# Residue swaps in a nanobody against an archaeal winged helix-turn-helix domain

The target is the ArnR1-like winged helix-turn-helix domain-containing protein from Archaea.

Target sequence: MSTRRSKIDIIYDMLKAINDKGGKILPTHLLYKSNLSHKRMKEYLDQLMAKELIEETEIKGKKYFILTEQGSKFFVNYMKIKEFTDAFGL

Starting nanobody, numbered sequentially along the chain: QVQLQESGGGLVQAGGSLRLSCAASGRTSSIYAVYWFRQAPGKEREFVAAILWSDDITNYADSVKGRFTISRDNAKNTVYLQMNSLKPEDTAVYYCAALIKDSSGTFELYWGQGTQVTVSS

A model of the two together, with the target as the first chain:
């Protein structure tokens, strides 16, 4: 039995972590919640920002990641797909 | 520069319903999204529901999906949380929070003061 997450599951987990913090998260909290190495998280963050699913902002000298509208739509749509596949045992 | 005021909390029996309101005032045109959170005694504040301001796309925590509905009245700048089929584990202080891009371009979460919901068996 494999516990390894797919790429799309990792992306979902990252977006969910941001959503569950009110759409704004510190990089350290995202790292903890994503259960990724620093190197892997940077690779995913670069991809998510390039696809405009998240954006980076600075608040009082601290860096945060923001869940964009497109990122929120992706997160919601993936939840619907996952609920569908789970109902069929997939 | 946004003020949030929750209302509608109270005591209700299990299986009952409540509707919470979150009235926003101030620079409401810069609201990006509104969230409901809750915090039970001795527990961390947890996400309940969200609504995006531009297109009213919603999402919910698994624990409330199918029982709670977030909505808004754009004319009144008010967000609602309709809570049906309430359970004792829904007992908590409920907070609304608005994610806002302020005039300086900085993202901030603005929090209301909270409203108590108590669900008795």
């Amino acid at each position: 039995m494999s516990t390894r997450r797919s790429k799309i599951d990792i992306i979902y987990d990252m977006l969910k972590a941001i959503n569950d913090k009110g759409g704004k998260i510190l990089p350290t909290h995202l790292l903890y919640k994503s259960n990724l190495s620093h190197k892997r998280m940077k690779e995913y963050l670069d991809q998510l920002m390039a696809k405009e699913l998240i954006e980076e902002t600075e608040i009082k000298g601290k860096k945060y990641f923001i869940l964009t509208e497109q990122g929120s739509k992706f997160f919601v749509n993936y939840m619907k797909i996952k609920e569908f596949t789970d109902a069929f045992g997939l | 520069q946004v003020q949030l005021q929750e209302s509608g909390g109270g005591l209700v029996q299990a299986g009952g319903s409540l509707r919470l309101s979150c009235a926003a005032s101030g620079r409401t045109s810069s609201i990006y999204a509104v969230y409901w959170f809750r915090q039970a005694p001795g527990k961390e504040r947890e996400f309940v529901a969200a609504i995006l301001w531009s297109d009213d796309i919603t999402n919910y925590a698994d624990s409330v999906k199918g029982r709670f509905t977030i909505s808004r009245d754009n004319a009144k700048n008010t967000v609602y949380l309709q809570m049906n089929s309430l359970k004792p584990e829904d007992t908590a202080v409920y907070y609304c929070a608005a994610l806002i891009k302020d005039s300086s371009g900085t993202f901030e979460l603005y929090w209301g003061q909270g409203t108590q919901v108590t669900v008795s068996s």

All structures and binding outcomes described here are computed, not measured, and should be read as model predictions rather than experimental findings.

1. The first variant carries two swaps, Y35G in CDR1 and L52E in CDR2. In the parent sequence, which here is the starting nanobody, the side chain of Tyr35 hydrogen-bonds to the backbone of the target's Gly22 and Gly23 and rests against Gly22, both in a loop. Leu52 lies against Glu69 and Ser72 on a target helix. The pair is predicted to be harmful, and the parent sequence is kept. The modelled binder settles in a different position, where Gly35 makes only marginal contact with the target's Phe84 and Glu52 sits against Phe88. A likely reason is that glycine has no side chain with which to replace tyrosine's contacts, though the effect of L52E cannot be separated from it.

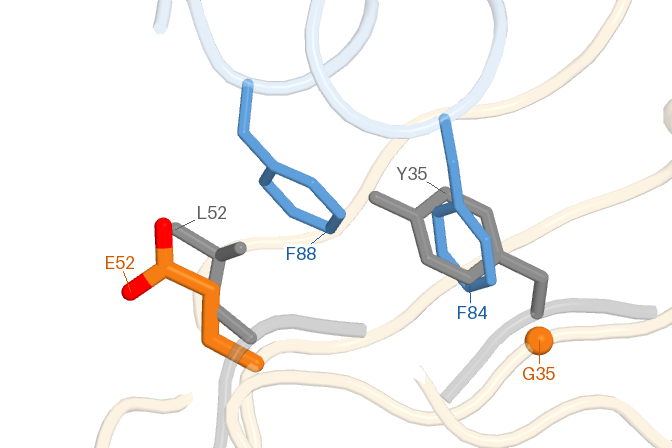
Close-up of Y35G and L52E, with the old side chains in gray, the new ones in orange and the target's Phe84 and Phe88 in blue; the old binder is laid onto the new pose. Each close-up shows one of several predicted models, with close polar atoms joined by dashes; a bond that most other predictions lack is treated as absent in the text.

2. The next variant changes the same two positions differently, with Y35D and L52R. The residues replaced are again Tyr35, bonded to the glycine loop, and Leu52, packed on the target's Glu69 and Ser72. This variant underperforms the parent sequence in silico by a wide margin, so the parent stands. The model finds no dependable placement for the binder, and the contacts of Asp35 and Arg52 therefore cannot be read. Both swaps put a charge where an uncharged side chain had been making close contact, which probably contributes, but the shares of the two are unknown.

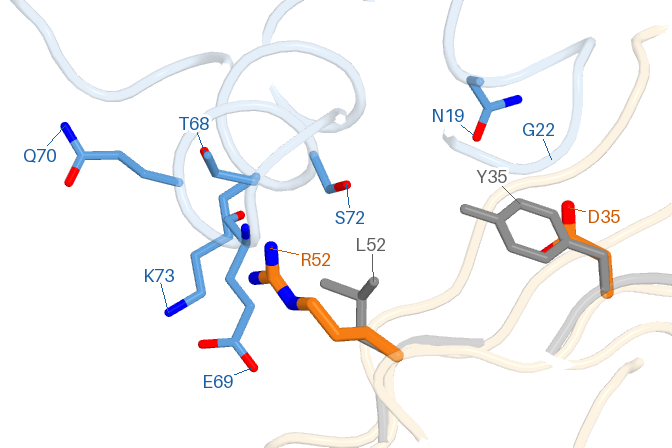
Close-up of Y35D and L52R, with the variant laid onto the earlier design's pose near the target's Gly22, Glu69, Ser72 and Lys73.

3. This variant combines D55N and N59L, both in CDR2. In the parent sequence Asp55 forms a salt bridge with the target's Lys73, while Asn59 hydrogen-bonds to Asn19 and packs on Phe75 and Val76. The predicted effect is strongly negative, and neither swap is carried forward. No reliable bound arrangement emerges, so nothing can be said about new contacts. The likely cost is in polar interactions: asparagine lacks the charge needed for the salt bridge, and leucine's side chain cannot hydrogen-bond. Which loss matters more is not resolved.

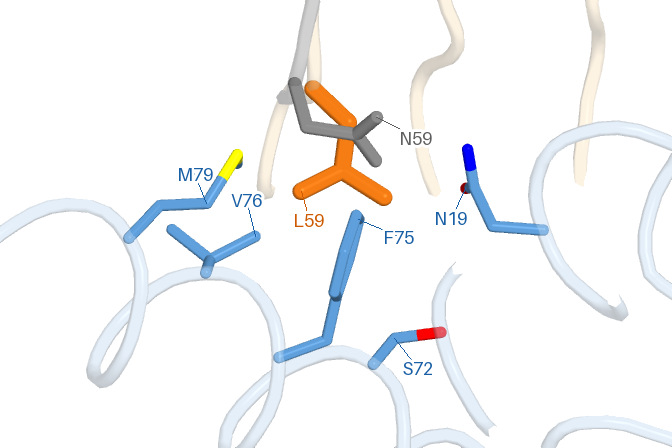
Close-up of N59L, with the variant laid onto the earlier design's pose beside the target's Asn19, Phe75 and Val76.

4. Here Y35S is paired with G105S in CDR3. Tyr35 has the contacts already described at Gly22 and Gly23, whereas Gly105 only grazes the target's Thr57, on a strand. The variant is expected to be a much weaker binder than the parent sequence, which remains in place. The computed complex is too uncertain to show what either serine does. Serine keeps a hydroxyl group but is far smaller than tyrosine and has no ring, so lost packing on the glycine loop is a plausible cause. A contribution from G105S cannot be excluded.

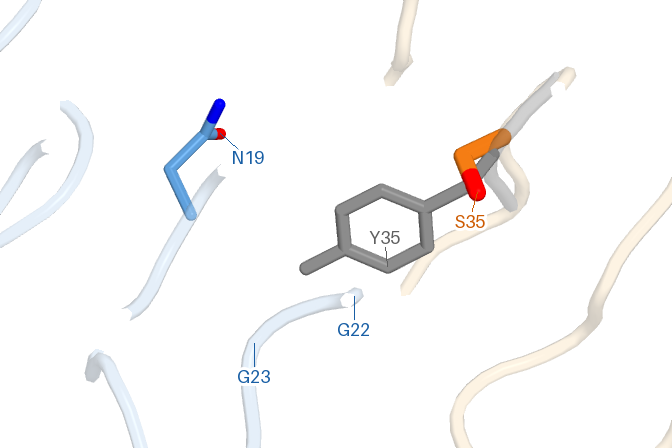
Close-up of Y35S, with the variant laid onto the earlier design's pose near the target's Asn19, Gly22 and Gly23.

5. The two swaps in this variant are Y32S in CDR1 and I57V in CDR2. Tyr32 packs on the target's Thr68 and Glu69 and hydrogen-bonds to the backbone of Glu69; Ile57 packs on Lys73 and Val76. The variant is superior by the score, and both swaps enter the parent sequence. Ser32 has no lasting contact with the target, and Val57 keeps only the packing on Val76. Elsewhere, the binder's Phe37 now also reaches Lys21, and Leu52 packs on Lys73. These gains may offset what is lost, but the contacts do not fully explain the result, and the two swaps were not tested apart.

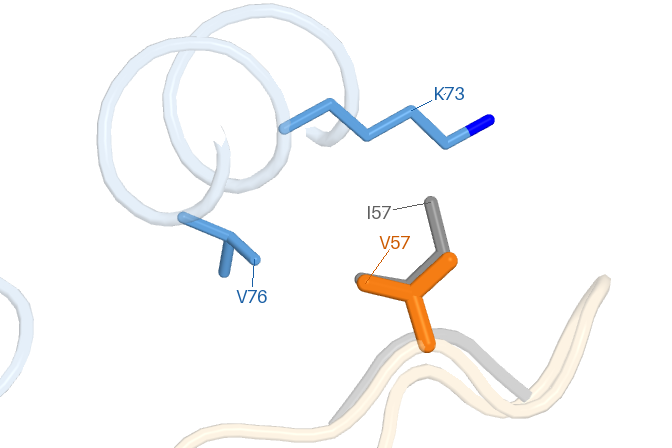
Close-up of I57V beside the target's Lys73 and Val76.

6. This variant pairs L52T in CDR2 with F107L in CDR3. In the updated parent sequence Leu52 packs on the target's Ser72 and Lys73, and Phe107 packs on Glu55 and Ile66, which lie on strands. The combination is predicted to be severely harmful, and the parent sequence is unchanged. The model does not commit to a way of binding, so the contacts of Thr52 and Leu107 are unknown. Threonine is smaller and more polar than leucine, which may weaken the packing on the helix; the part played by F107L is unclear.

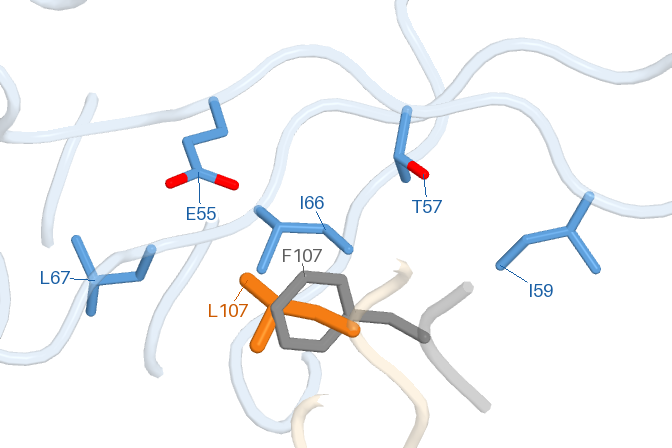
Close-up of F107L near the target's Glu55, Thr57, Ile59 and Ile66.

7. Next come Y35I in CDR1 and L99R in CDR3. In the parent sequence Tyr35 packs on the target's Gly22 and hydrogen-bonds to the backbone of Gly23, and Leu99 also packs on Gly23. By the score this variant is far inferior, and it is set aside. Its predicted position on the target is not trustworthy, which leaves the new contacts undefined. Isoleucine is hydrophobic but cannot supply the side-chain hydrogen bond that tyrosine makes, a likely part of the loss. The arginine, long and positively charged, arrives at the same time, so the damage cannot be divided between them.

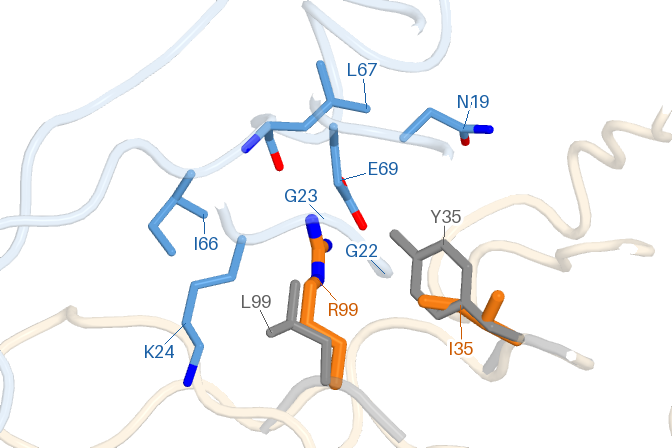
Close-up of Y35I and L99R, with the variant laid onto the earlier design's pose near the target's Gly22, Gly23 and Lys24.

8. Y35N and L52T form the next pair. They replace the tyrosine at the target's glycine loop and the leucine packed on Ser72 and Lys73. The parent sequence outperforms this variant in silico by a large margin and is retained. Again there is no clear modelled complex from which to read contacts. Asparagine can hydrogen-bond, but it is smaller than tyrosine and not aromatic, so polarity alone may not be enough at position 35. Because L52T is also present, this remains a tentative reading.

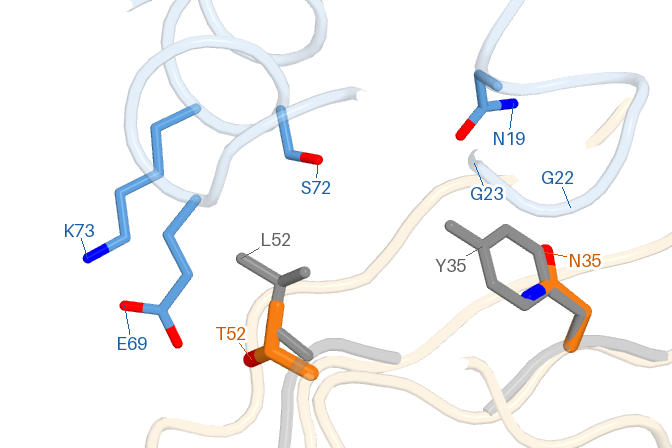
Close-up of Y35N and L52T, with the variant laid onto the earlier design's pose near the target's Gly22, Gly23, Ser72 and Lys73.

9. This variant has L52D in CDR2 and F107Y in CDR3. Leu52 packs on the target's Ser72 and Lys73, and Phe107 on Glu55 and Ile66. The predicted effect is negative and large, so neither swap is kept. The binding arrangement is left unsettled. Aspartate brings a negative charge and loses leucine's hydrophobic surface, which probably suits this packed position poorly. Tyrosine retains the aromatic ring of phenylalanine and adds a hydroxyl group, but its separate effect cannot be judged.

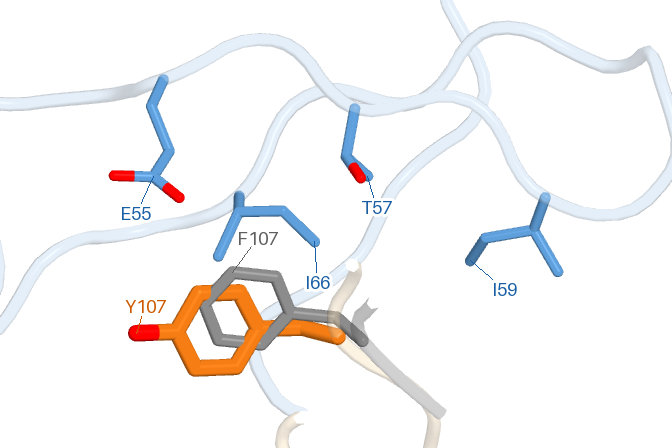
Close-up of F107Y, with the variant laid onto the earlier design's pose near the target's Glu55, Thr57, Ile59 and Ile66.

10. Two CDR3 swaps, F107V and L109T, are made together. Phe107 packs on the target's Glu55 and Ile66, and Leu109 packs on Gly22. The variant is expected to be a stronger binder than the parent sequence, and both swaps are carried forward. Val107 now packs on Thr57 and Ile59, while Thr109 hydrogen-bonds to Lys24. The binder's Lys101 also gains a salt bridge with Glu55, although Phe47 no longer packs on Asn19. The added polar and charged contacts plausibly outweigh that loss, but the credit belongs to the pair, not to either swap alone.

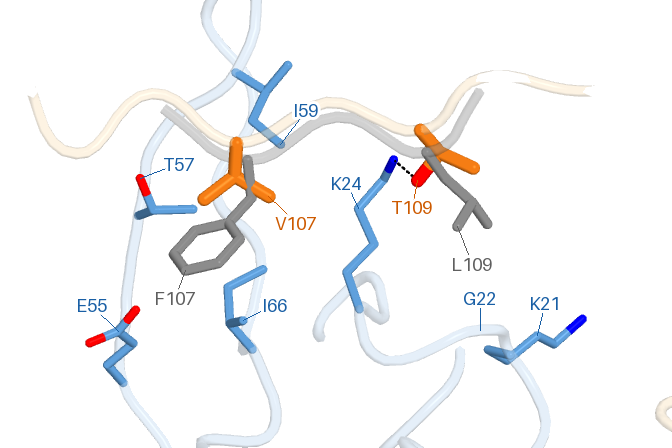
Close-up of F107V and L109T near the target's Gly22, Lys24, Glu55, Thr57 and Ile59.

11. The following variant joins E108Y to T109N, still in CDR3. In the new parent sequence Glu108 comes only marginally near the target's Lys24, whereas Thr109 hydrogen-bonds to it. The pair is predicted to be very harmful, and the parent sequence stays as it was. Tyr108 finds no stable partner on the target. Asn109 keeps the hydrogen bond to Lys24, but Val107 loses its packing on Ile59. That lost contact may matter, yet it hardly accounts for so large a drop.

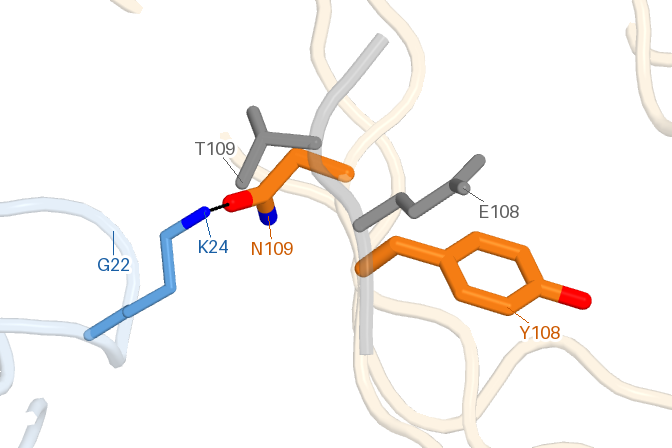
Close-up of E108Y and T109N near the target's Gly22 and Lys24.

12. S54T in CDR2 is combined with L99V in CDR3. Ser54 hydrogen-bonds to the target's Glu69, and Leu99 packs on Gly23. This variant is far inferior by the score and is not adopted. Thr54 preserves the hydrogen bond and also packs on Glu69, but Val99 has only a faint contact with Gly22. Val107 loses Ile59, and Thr109 loses its hydrogen bond to Lys24. Valine is shorter than leucine, so weaker packing at position 99 is a reasonable suspect, though S54T is not cleared.

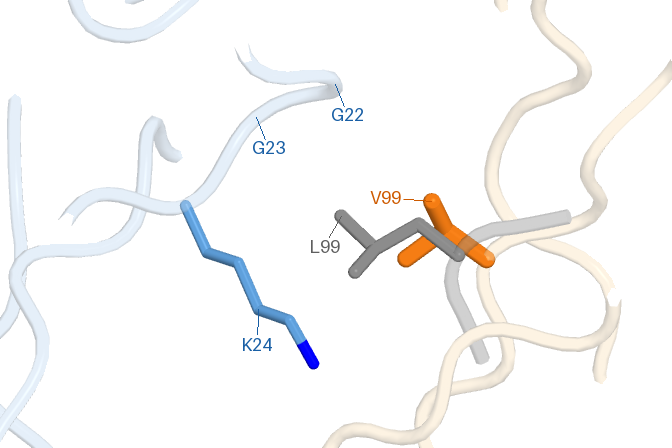
Close-up of L99V near the target's Gly22, Gly23 and Lys24.

13. L52R and V57L alter two CDR2 positions. Leu52 packs on the target's Ser72 and Lys73, and Val57 packs on Val76 of the same helix. In silico the variant underperforms heavily, leaving the parent sequence in place. The model offers no firm picture of the new contacts. Arginine carries the same charge as Lys73, so repulsion is one possible reason. Whether the larger leucine at position 57 also does harm is not shown.

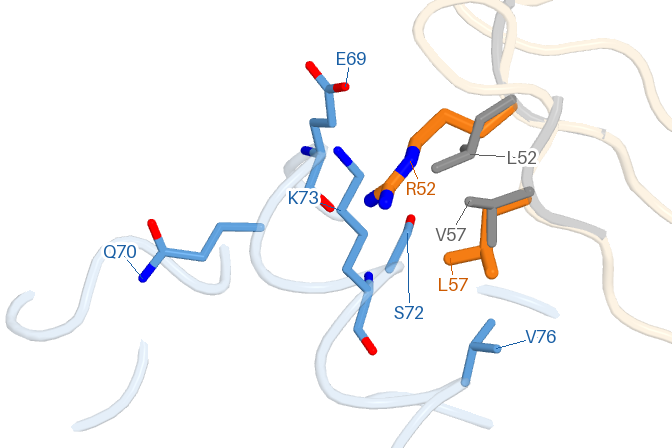
Close-up of L52R and V57L, with the variant laid onto the earlier design's pose near the target's Glu69, Ser72, Lys73 and Val76.

14. The swaps here are Y35S in CDR1 and N59M in CDR2. Tyr35 hydrogen-bonds to the backbone of the target's Gly22 and Gly23 and packs on Gly22; Asn59 hydrogen-bonds to Asn19 and packs on Phe75 and Val76. The variant is expected to be a much weaker binder, and the parent sequence is retained. Its contacts cannot be assigned with confidence. Methionine offers hydrophobic bulk but not the amide group of asparagine, so the lost polar link to Asn19 may contribute, alongside the loss of tyrosine.

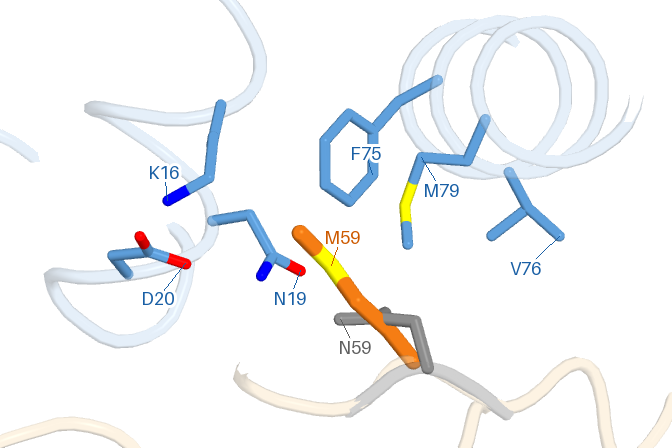
Close-up of N59M, with the variant laid onto the earlier design's pose near the target's Asn19, Phe75 and Val76.

15. N59P in CDR2 is tested with T109S in CDR3. Asn59 has the contacts just described, and Thr109 hydrogen-bonds to the target's Lys24. The predicted effect is strongly negative, so both swaps are dropped. No convincing complex is produced. Proline's side chain cannot hydrogen-bond, which is a probable weakness at position 59. Serine retains a hydroxyl group, and the result does not show whether it could serve in threonine's place.

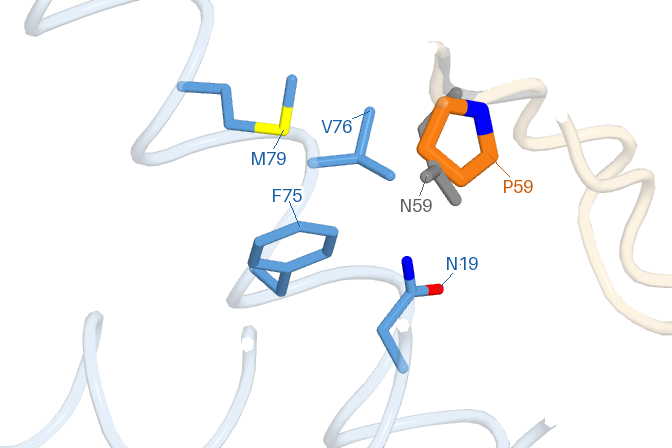
Close-up of N59P, with the variant laid onto the earlier design's pose near the target's Asn19, Phe75 and Val76.

16. This variant brings together Y35L in CDR1 and D55N in CDR2. Tyr35 holds the glycine loop as before. Asp55 forms its salt bridge with the target's Lys73, despite lying close to the like-charged Glu69. The swaps are predicted to be greatly harmful, and the parent sequence is left unaltered. How the variant would sit on the target is unresolved. Leucine cannot form tyrosine's side-chain hydrogen bond, and asparagine cannot form the salt bridge; either loss, or both, could underlie the result.

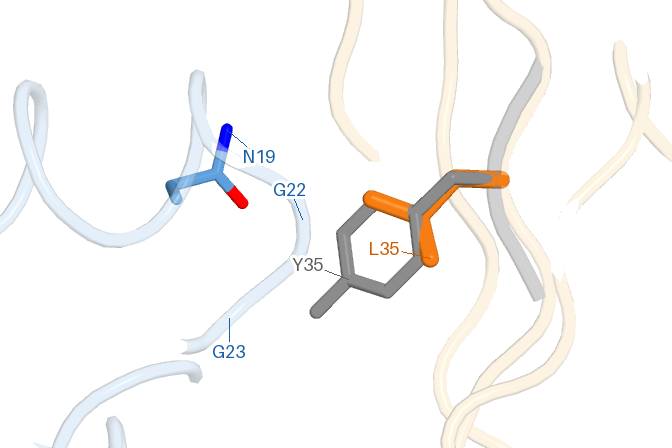
Close-up of Y35L, with the variant laid onto the earlier design's pose near the target's Asn19, Gly22 and Gly23.

The best design overall is the variant from paragraph 10. It differs from the starting nanobody by Y32S, I57V, F107V and L109T, is far superior to it by the score, and has a confidently predicted interface.

Final nanobody: QVQLQESGGGLVQAGGSLRLSCAASGRTSSISAVYWFRQAPGKEREFVAAILWSDDVTNYADSVKGRFTISRDNAKNTVYLQMNSLKPEDTAVYYCAALIKDSSGTVETYWGQGTQVTVSS

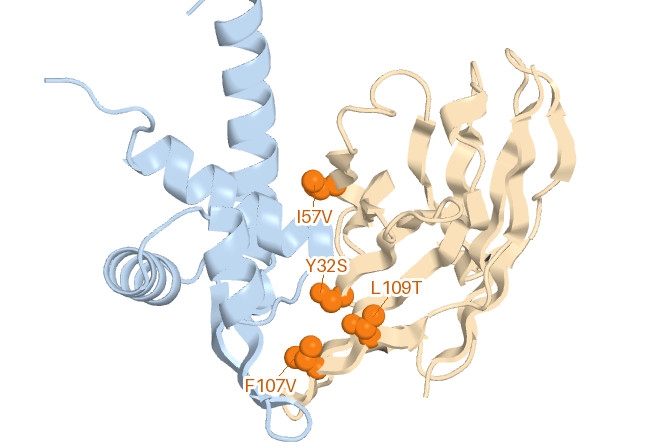
The whole final complex, with the target in pale blue, the binder in pale orange and the side chains that differ from the start as orange spheres.

What the predictions favor for this target is a binder that combines close packing with well-placed polar contacts. At position 35, they favor tyrosine, which both packs on the target's glycine loop and hydrogen-bonds to its backbone; glycine, serine, aspartate, asparagine, isoleucine and leucine all appear in losing variants. Position 52 calls for a hydrophobic side chain such as leucine against the target's helix, and charged residues or threonine are best avoided. Position 59 favors asparagine, which reaches Asn19 while packing on Phe75 and Val76, and position 55 favors aspartate opposite Lys73. Each of these losing swaps was made alongside another, so the lessons are strong suggestions rather than isolated effects.

In CDR3, leucine at position 99 looks preferable to arginine or valine, with the same caution. Valine at 107 and threonine at 109 succeed as a pair, reaching Thr57, Ile59 and Lys24, while Lys101 pairs with Glu55. Keeping a single contact is no guarantee: the variant with asparagine at 109 still bonds to Lys24 and yet falls far behind. Likewise, serine at 32 and valine at 57 are favored together, which suggests that a large side chain touching the target is not always worth keeping. The salt bridge between the binder's Lys65 and the target's Glu83 persists in the final design, but no swap tests its importance.